# Nanobody swaps against a YCII-related protein

The surface this nanobody covers is a patch of helices and neighboring loops on a YCII-related domain-containing protein from Burkholderiaceae.

Target sequence: MHIIVYCLDHPETAERRRTHFAAHKARLQASPLRALIAGPLTEPDGTTSGSFFLYESEDIETVRHFVLDDPFNTAGIWKTVDIRHFENRVNSH

Starting nanobody: QLQLVESGGGLVQAGGSMRLSCAASRNIDYFYVGWHRQAPGKQRELVAKIFGGATSYADSVKGRFTISRDNTKNTVYLQMNSLKVEDTAVYYCAAWRYSEGKDYWGQGTQVTVSS

Folding the sequences together gives this model.
């Protein structure tokens, strides 16, 4: 089962994101929860505006608790966090 | 604030089985929980970990060890099958989540595998 996580940053949080990035990355890498896709959302000027994740999980509540404990969330970087079931219909190579 | 108590260790013959328990003093449903072991003269190593329903294992124990949890008892288990002399170690339970700011460790339980 696939679950997407769509996060938008508060304004003016780029330095805070940099400060907490190492903890964020290490936590993702150490987790038994499998992230298939993870990365920042970018604006046309190259600045970061959020985060996007695709998880493989049987339980959306597990993903919710994982995301809510993320260093970016606990540091107040994310303004909104939206978590949805996702059905992957198209895979292009 | 969080206490972990390991139990279930002891002496076992090679090829045998044993189940370790890690009882938590409060709810740990969305903590990372891991079993680590330390053999004499060696560094402590992670052997298994669980978060929610997701599990992962060290290569040295894959297919032989199973980590599981009972949410109603705040308890995490390590089922150890096909035990080898090399599995002899003190086994520690550890729990962590980012908002806690620290790791919580039990005092350990000895597992001795004899040939």
């Amino acid at each position: 089962m696939h679950i997407i996580v769509y996060c938008l940053d508060h304004p003016e949080t780029a330095e805070r994101r940099r400060t907490h990035f190492a903890a964020h990355k290490a936590r993702l890498q150490a987790s038994p929860l499998r992230a298939l896709i993870a990365g920042p959302l970018t604006e046309p000027d190259g600045t970061t505006s959020g985060s996007f994740f695709l998880y493989e999980s049987e339980d959306i509540e597990t993903v919710r608790h994982f995301v809510l404990d993320d260093p970016f969330n606990t540091a107040g970087i994310w303004k909104t966090v939206d978590i949805r079931h996702f059905e992957n219909r198209v895979n292009s190579h | 604030q969080l206490q972990l108590v390991e139990s279930g260790g002891g002496l076992v013959q090679a090829g045998g089985s044993m189940r370790l328990s890690c009882a938590a003093s409060r709810n740990i449903d969305y903590f990372y929980v891991g079993w680590h072991r330390q053999a004499p003269g060696k560094q402590r190593e992670l052997v298994a970990k669980i978060f929610g329903g997701a599990t992962s294992y060290a290569d040295s124990v894959k297919g032989r060890f199973t980590i599981s949890r009972d949410n109603t008892k705040n308890t995490v288990y390590l089922q150890m099958n096909s035990l080898k002399v090399e599995d002899t170690a003190v086994y520690y339970c550890a729990a962590w989540r980012y908002s806690e700011g620290k790791d919580y460790w039990g005092q350990g339980t000895q597992v001795t595998v004899s040939s």

All structures and outcomes here are computed rather than measured, with each effect reflecting how a predicted interface is rated. Numbering is sequential along each chain, and CDR1, CDR2 and CDR3 are the binder's recognition loops. Each swap is made on, and compared with, the working design, meaning the best so far.

## 1. R97F

The starting nanobody has no reliable placement, so its contacts are unknown. What does R97F in CDR3 do?

Result: It is predicted to be deleterious. The complex remains uncertain, leaving no contacts to explain why.

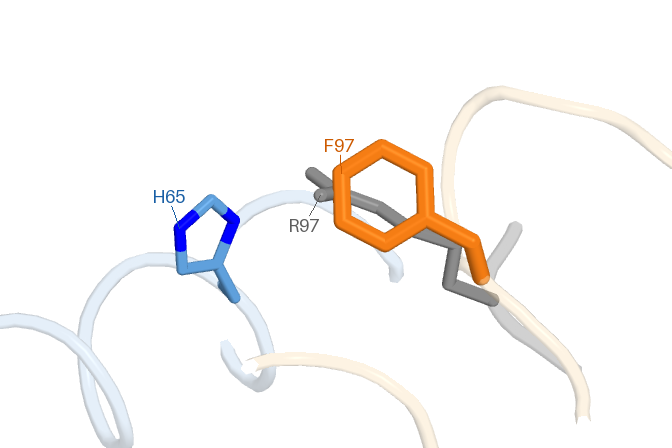
R97F near target H65, with the old binder overlaid on the new pose, the old side chain gray, the new one orange and target residues blue. Each close-up shows one of several predicted models, with close polar atoms joined by dashes; a bond that most other predictions lack is treated as absent in the text.

## 2. R97S + Y98F

Neither CDR3 residue has a known partner. How does R97S + Y98F, removing a charge and a ring hydroxyl, fare?

Result: The pair is predicted to weaken binding, and the placement stays unresolved.

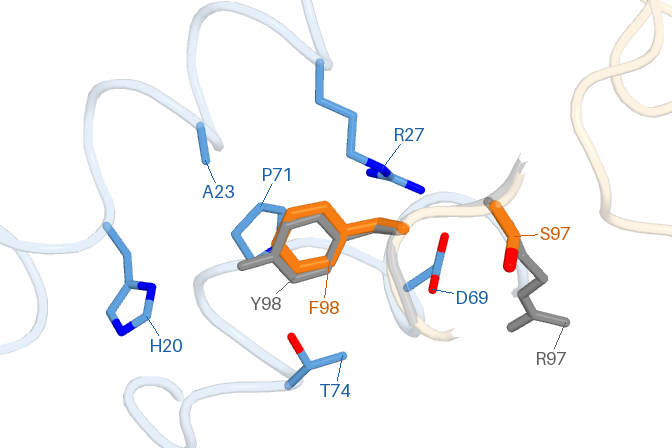
R97S + Y98F with target R27, D69, P71 and T74.

## 3. S99H

What happens when S99H puts a ring in place of a CDR3 serine whose contacts are unknown?

Result: The swap is predicted to be harmful, with no dependable structure to suggest a cause.

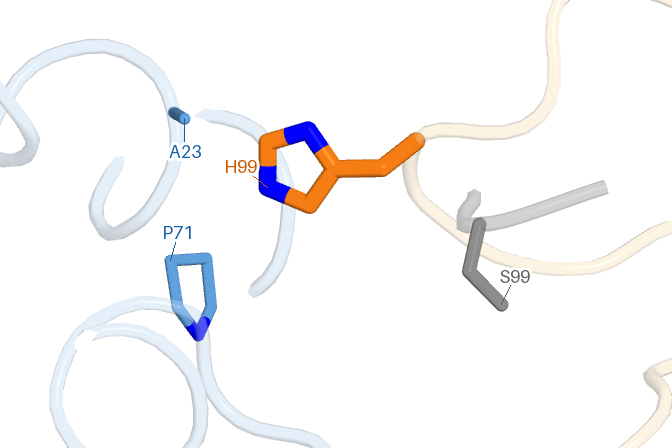
S99H near target A23 and P71, with the old binder overlaid on the new pose.

## 4. Y30H + Y98F

Y30H + Y98F replaces tyrosines in CDR1 and CDR3, neither with established contacts. What follows?

Result: Predicted binding weakens. The binder remains unplaced, and the swaps' effects cannot be separated.

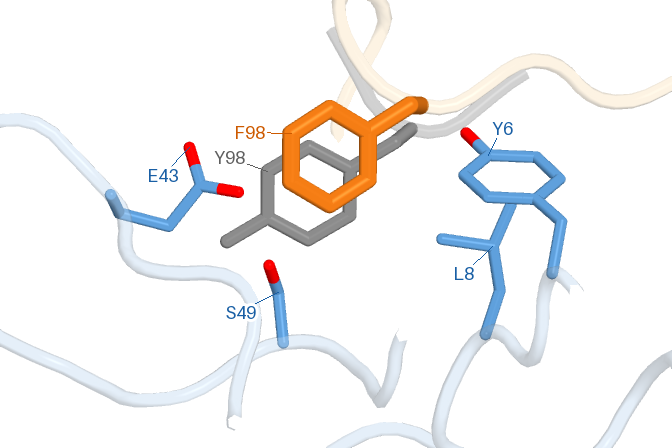
Y98F near target Y6, L8, E43 and S49, with the old binder overlaid on the new pose.

## 5. R97K + Y98I

With CDR3's contacts still unknown, what comes of R97K + Y98I, which keeps the charge and removes a ring?

Result: The combination is predicted to be deleterious, for no visible reason. The starting sequence remains the working design.

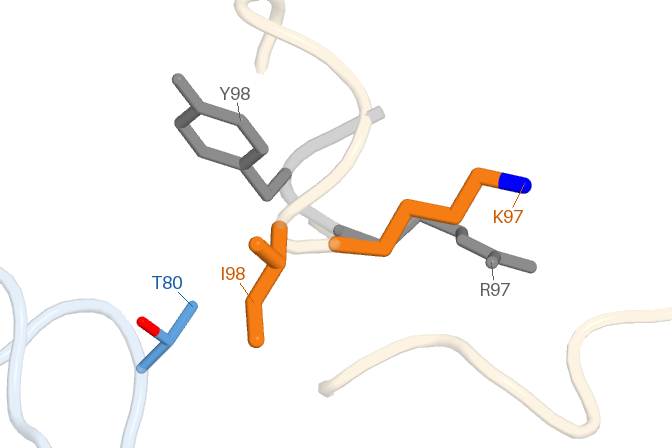
R97K + Y98I near target T80, with the old binder overlaid on the new pose.

## 6. G53N + R97K

G53N + R97K pairs the same lysine with a CDR2 asparagine. With neither old residue reliably placed, what is the effect?

Result: The pair is predicted to be beneficial and is carried forward. A defined complex appears, with binder K97 against target D69 and binder N53 grazing target D59 and T62. Lysine plausibly suits the acidic aspartate, but arginine is also positive, and neither swap can take sole credit.

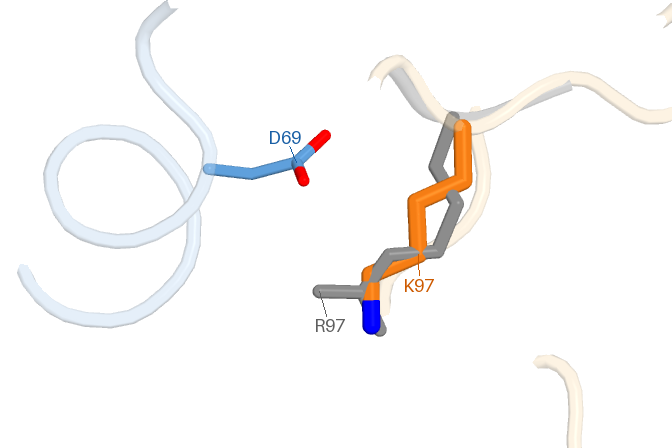
R97K beside target D69.

## 7. S99E

In CDR3, S99 hydrogen-bonds to target D69 through both backbone and side chain. How does S99E fare?

Result: It is predicted to weaken binding greatly, and the placement becomes uncertain. Glutamate probably fits poorly because it replaces a hydrogen-bond donor with a negative charge beside an aspartate.

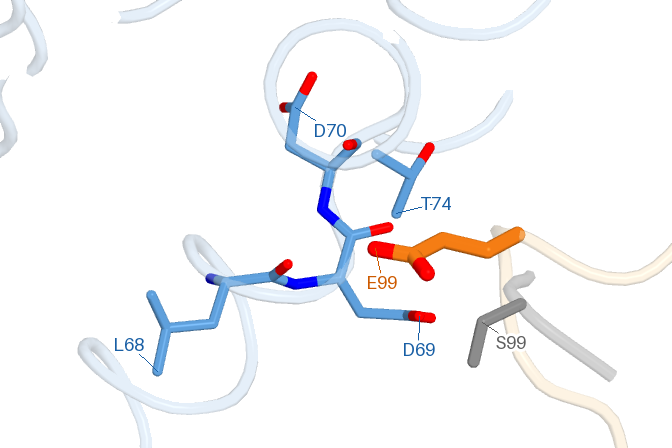
S99E overlaid on the earlier pose, near target D69, D70 and T74.

## 8. F51V

CDR2's F51 rests against target P32, T62 and F66. What does F51V do?

Result: The swap is predicted to be harmful, leaving no reliable pose. Valine is hydrophobic but likely too short to span this patch.

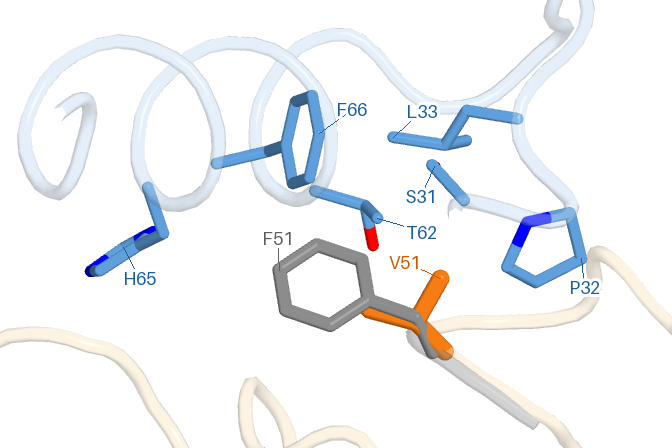
F51V with target P32, T62, H65 and F66.

## 9. G52R + Y98F

CDR2's G52 grazes target T62, while CDR3's Y98 lies against target P71 and T74 and hydrogen-bonds through its backbone to target D69. What follows from G52R + Y98F?

Result: The prediction is strongly deleterious, and the defined pose disappears. Arginine may crowd the glycine's position, though this design does not isolate it.

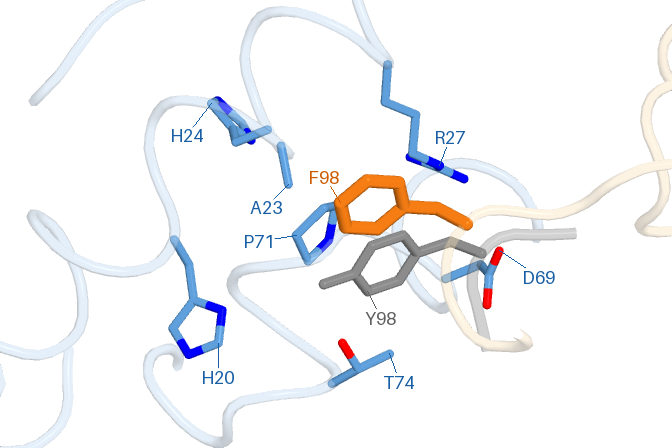
Y98F overlaid on the earlier pose, near target R27, D69, P71 and T74.

## 10. Y98F + S99D

Binder Y98 touches target P71 and T74 and, like its neighbor S99, hydrogen-bonds to target D69. What about Y98F + S99D?

Result: Predicted binding weakens sharply, with no settled placement. As with S99E, repulsion from target D69 is a plausible contributor.

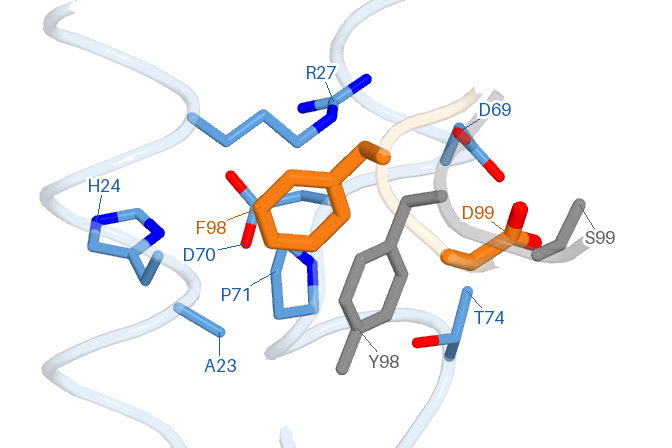
Y98F + S99D overlaid on the earlier pose, near target D69, D70, P71 and T74.

## 11. W96T

CDR3's W96 leans on target R27. What happens when W96T shrinks it?

Result: The swap is predicted to be helpful and joins the working design. Binder T96 has no persistent target contact, while binder Y32 leaves target F66 and hydrogen-bonds to the backbone of target A30. Removing bulk may let nearby residues settle more comfortably.

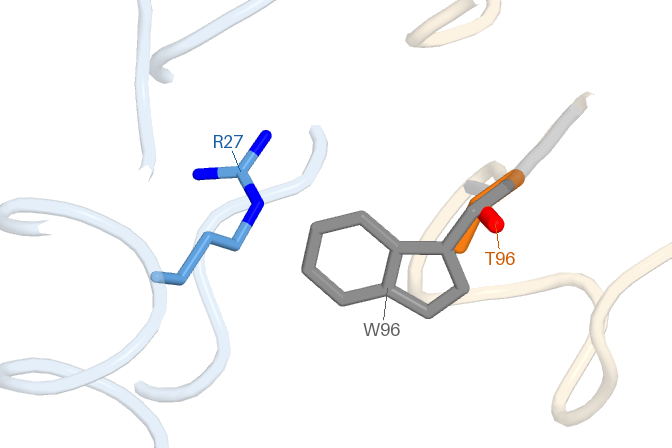
W96T beside target R27.

## 12. A54K + Y98V

CDR2's A54 nestles against target P32 and L33, and CDR3's Y98 meets target D69, P71 and T74. How does A54K + Y98V fare?

Result: It is predicted to be very harmful, and the pose becomes unreliable. A long, charged side chain at a nonpolar loop, the loss of a ring, or both could be responsible.

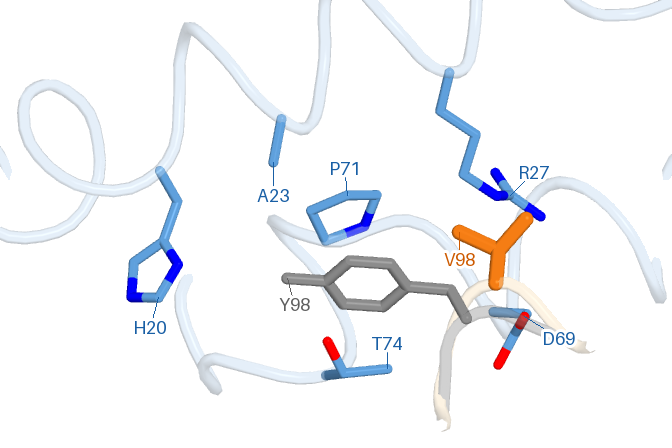
Y98V overlaid on the earlier pose, near target R27, D69, P71 and T74.

## 13. G52Y

Binder G52 only brushes target T62. What does adding a ring with G52Y do?

Result: It is predicted to weaken binding. Binder Y52 presses against target T62, binder Y30 hydrogen-bonds to target H65, and binder Y32 trades its bond to target A30 for contact with target R27 and F66. These contacts do not readily explain the outcome, but the loop may need glycine's small size or flexibility.

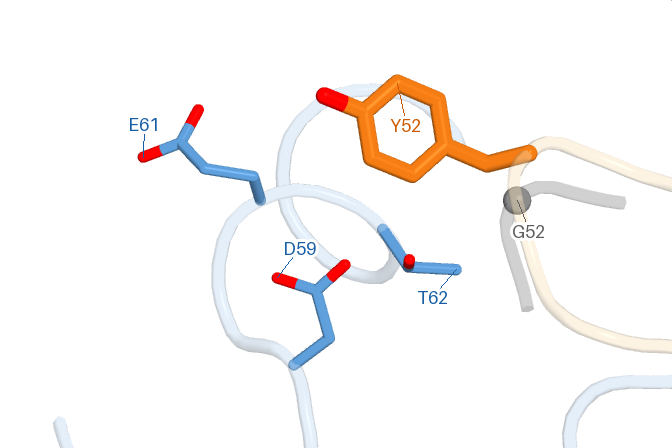
G52Y with target D59, E61 and T62.

## 14. S56P

CDR2's S56 sits against target P32. What is the effect of S56P?

Result: The swap is predicted to be highly deleterious, leaving the binder without a clear placement. Proline restricts the backbone and removes its amide hydrogen, which may distort this stretch.

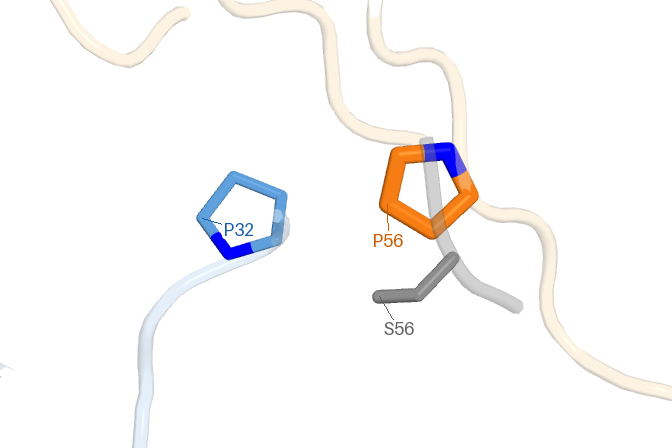
S56P beside target P32.

## 15. Y32L

CDR1's Y32 touches target A30 and P32 and hydrogen-bonds to that alanine's backbone. How does Y32L fare?

Result: It is predicted to strengthen binding greatly and is kept. Leucine loses the hydrogen bond but still touches both residues, and the backbone of binder N53 gains a bond to target T62. A smaller, nonpolar side chain seems to fit this alanine and proline surface better.

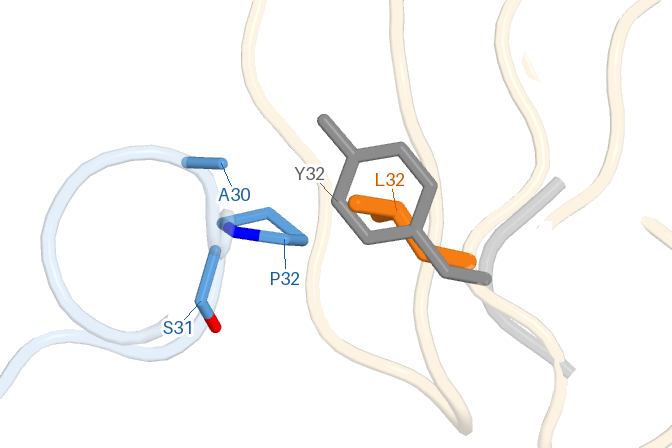
Y32L with target A30, S31 and P32.

## 16. F51S + A54V

Binder F51 now spans target P32, T62, H65 and F66, while binder A54 meets target P32 and L33. What comes of F51S + A54V?

Result: Predicted binding is much weaker, and no dependable pose remains. Losing the ring is a likely cause, given F51V, though valine may also crowd the target loop.

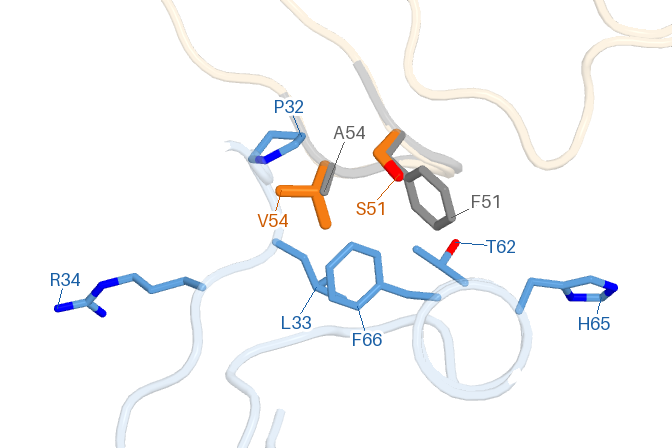
F51S + A54V overlaid on the earlier pose, near target P32, L33, T62, H65 and F66.

## 17. Y98F

Binder Y98 lies against target R27, P71 and T74, its backbone bonded to target D69. What does Y98F do alone?

Result: It is predicted to be neutral, and the working design keeps tyrosine. Phenylalanine preserves these contacts, so the hydroxyl appears dispensable. This casts suspicion on its earlier partner swaps, although those designs have different backgrounds.

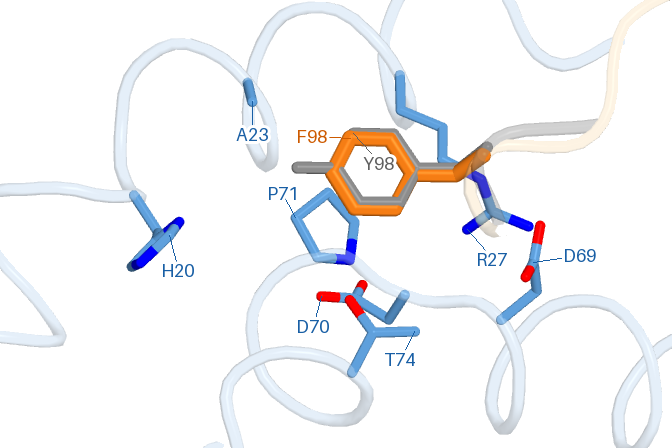
Y98F with target R27, D69, P71 and T74.

## 18. Y30N + I50W

CDR1's Y30 rests on target H65, and CDR2's I50 just reaches target P32. What follows from Y30N + I50W?

Result: The pair is predicted to be severely harmful, and the complex becomes uncertain. Bulky tryptophan might disturb CDR2, but neither swap is tested alone.

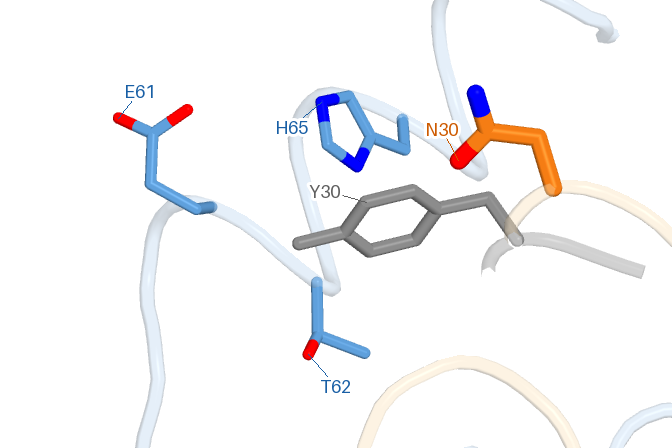
Y30N with target E61, T62 and H65.

## 19. Y30D

What happens when Y30D puts an acid in place of the binder tyrosine resting on target H65?

Result: The swap is predicted to be harmless but is not carried forward. Aspartate still touches the histidine, suggesting that a ring is unnecessary. Binder L32 loses contact with target A30 and binder N53 loses its bond to target T62, so neither interaction seems essential.

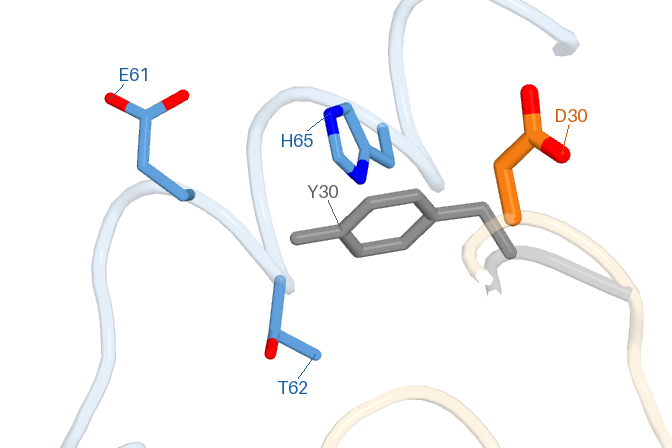
Y30D with target E61, T62 and H65.

## The best design and what the target favors

The best design carries Y32L + G53N + W96T + R97K. It has a confidently modelled interface and is predicted to bind far better than the start.

Final sequence: QLQLVESGGGLVQAGGSMRLSCAASRNIDYFLVGWHRQAPGKQRELVAKIFGNATSYADSVKGRFTISRDNTKNTVYLQMNSLKVEDTAVYYCAATKYSEGKDYWGQGTQVTVSS

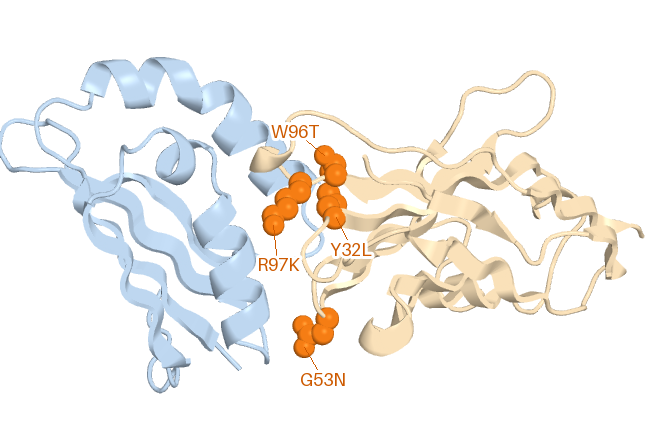
The final complex, with the target pale blue, the binder pale orange and side chains that differ from the start as orange spheres.

Around target A30, P32 and L33, the predictions favor compact packing by binder L32, A54 and S56, while binder K49 hydrogen-bonds to the backbone of target A30. They favor an aromatic ring at binder position 51, bridging target P32 and the helix bearing target T62, H65 and F66.

Target D69 is met by binder K97, the backbone of Y98, and the backbone and hydroxyl of S99. The lysine's predicted benefit is seen only together with binder N53, which meets target D59 and T62. At binder position 98, either tyrosine or phenylalanine suits target R27, P71 and T74. Binder position 96 does better with threonine than tryptophan, and position 30 tolerates aspartate.

On the binder, the predictions argue against acids at 99, small replacements at 51, bulk at 52 and proline at 56. Larger residues at 50 and 54 are also suspect, though only from paired swaps.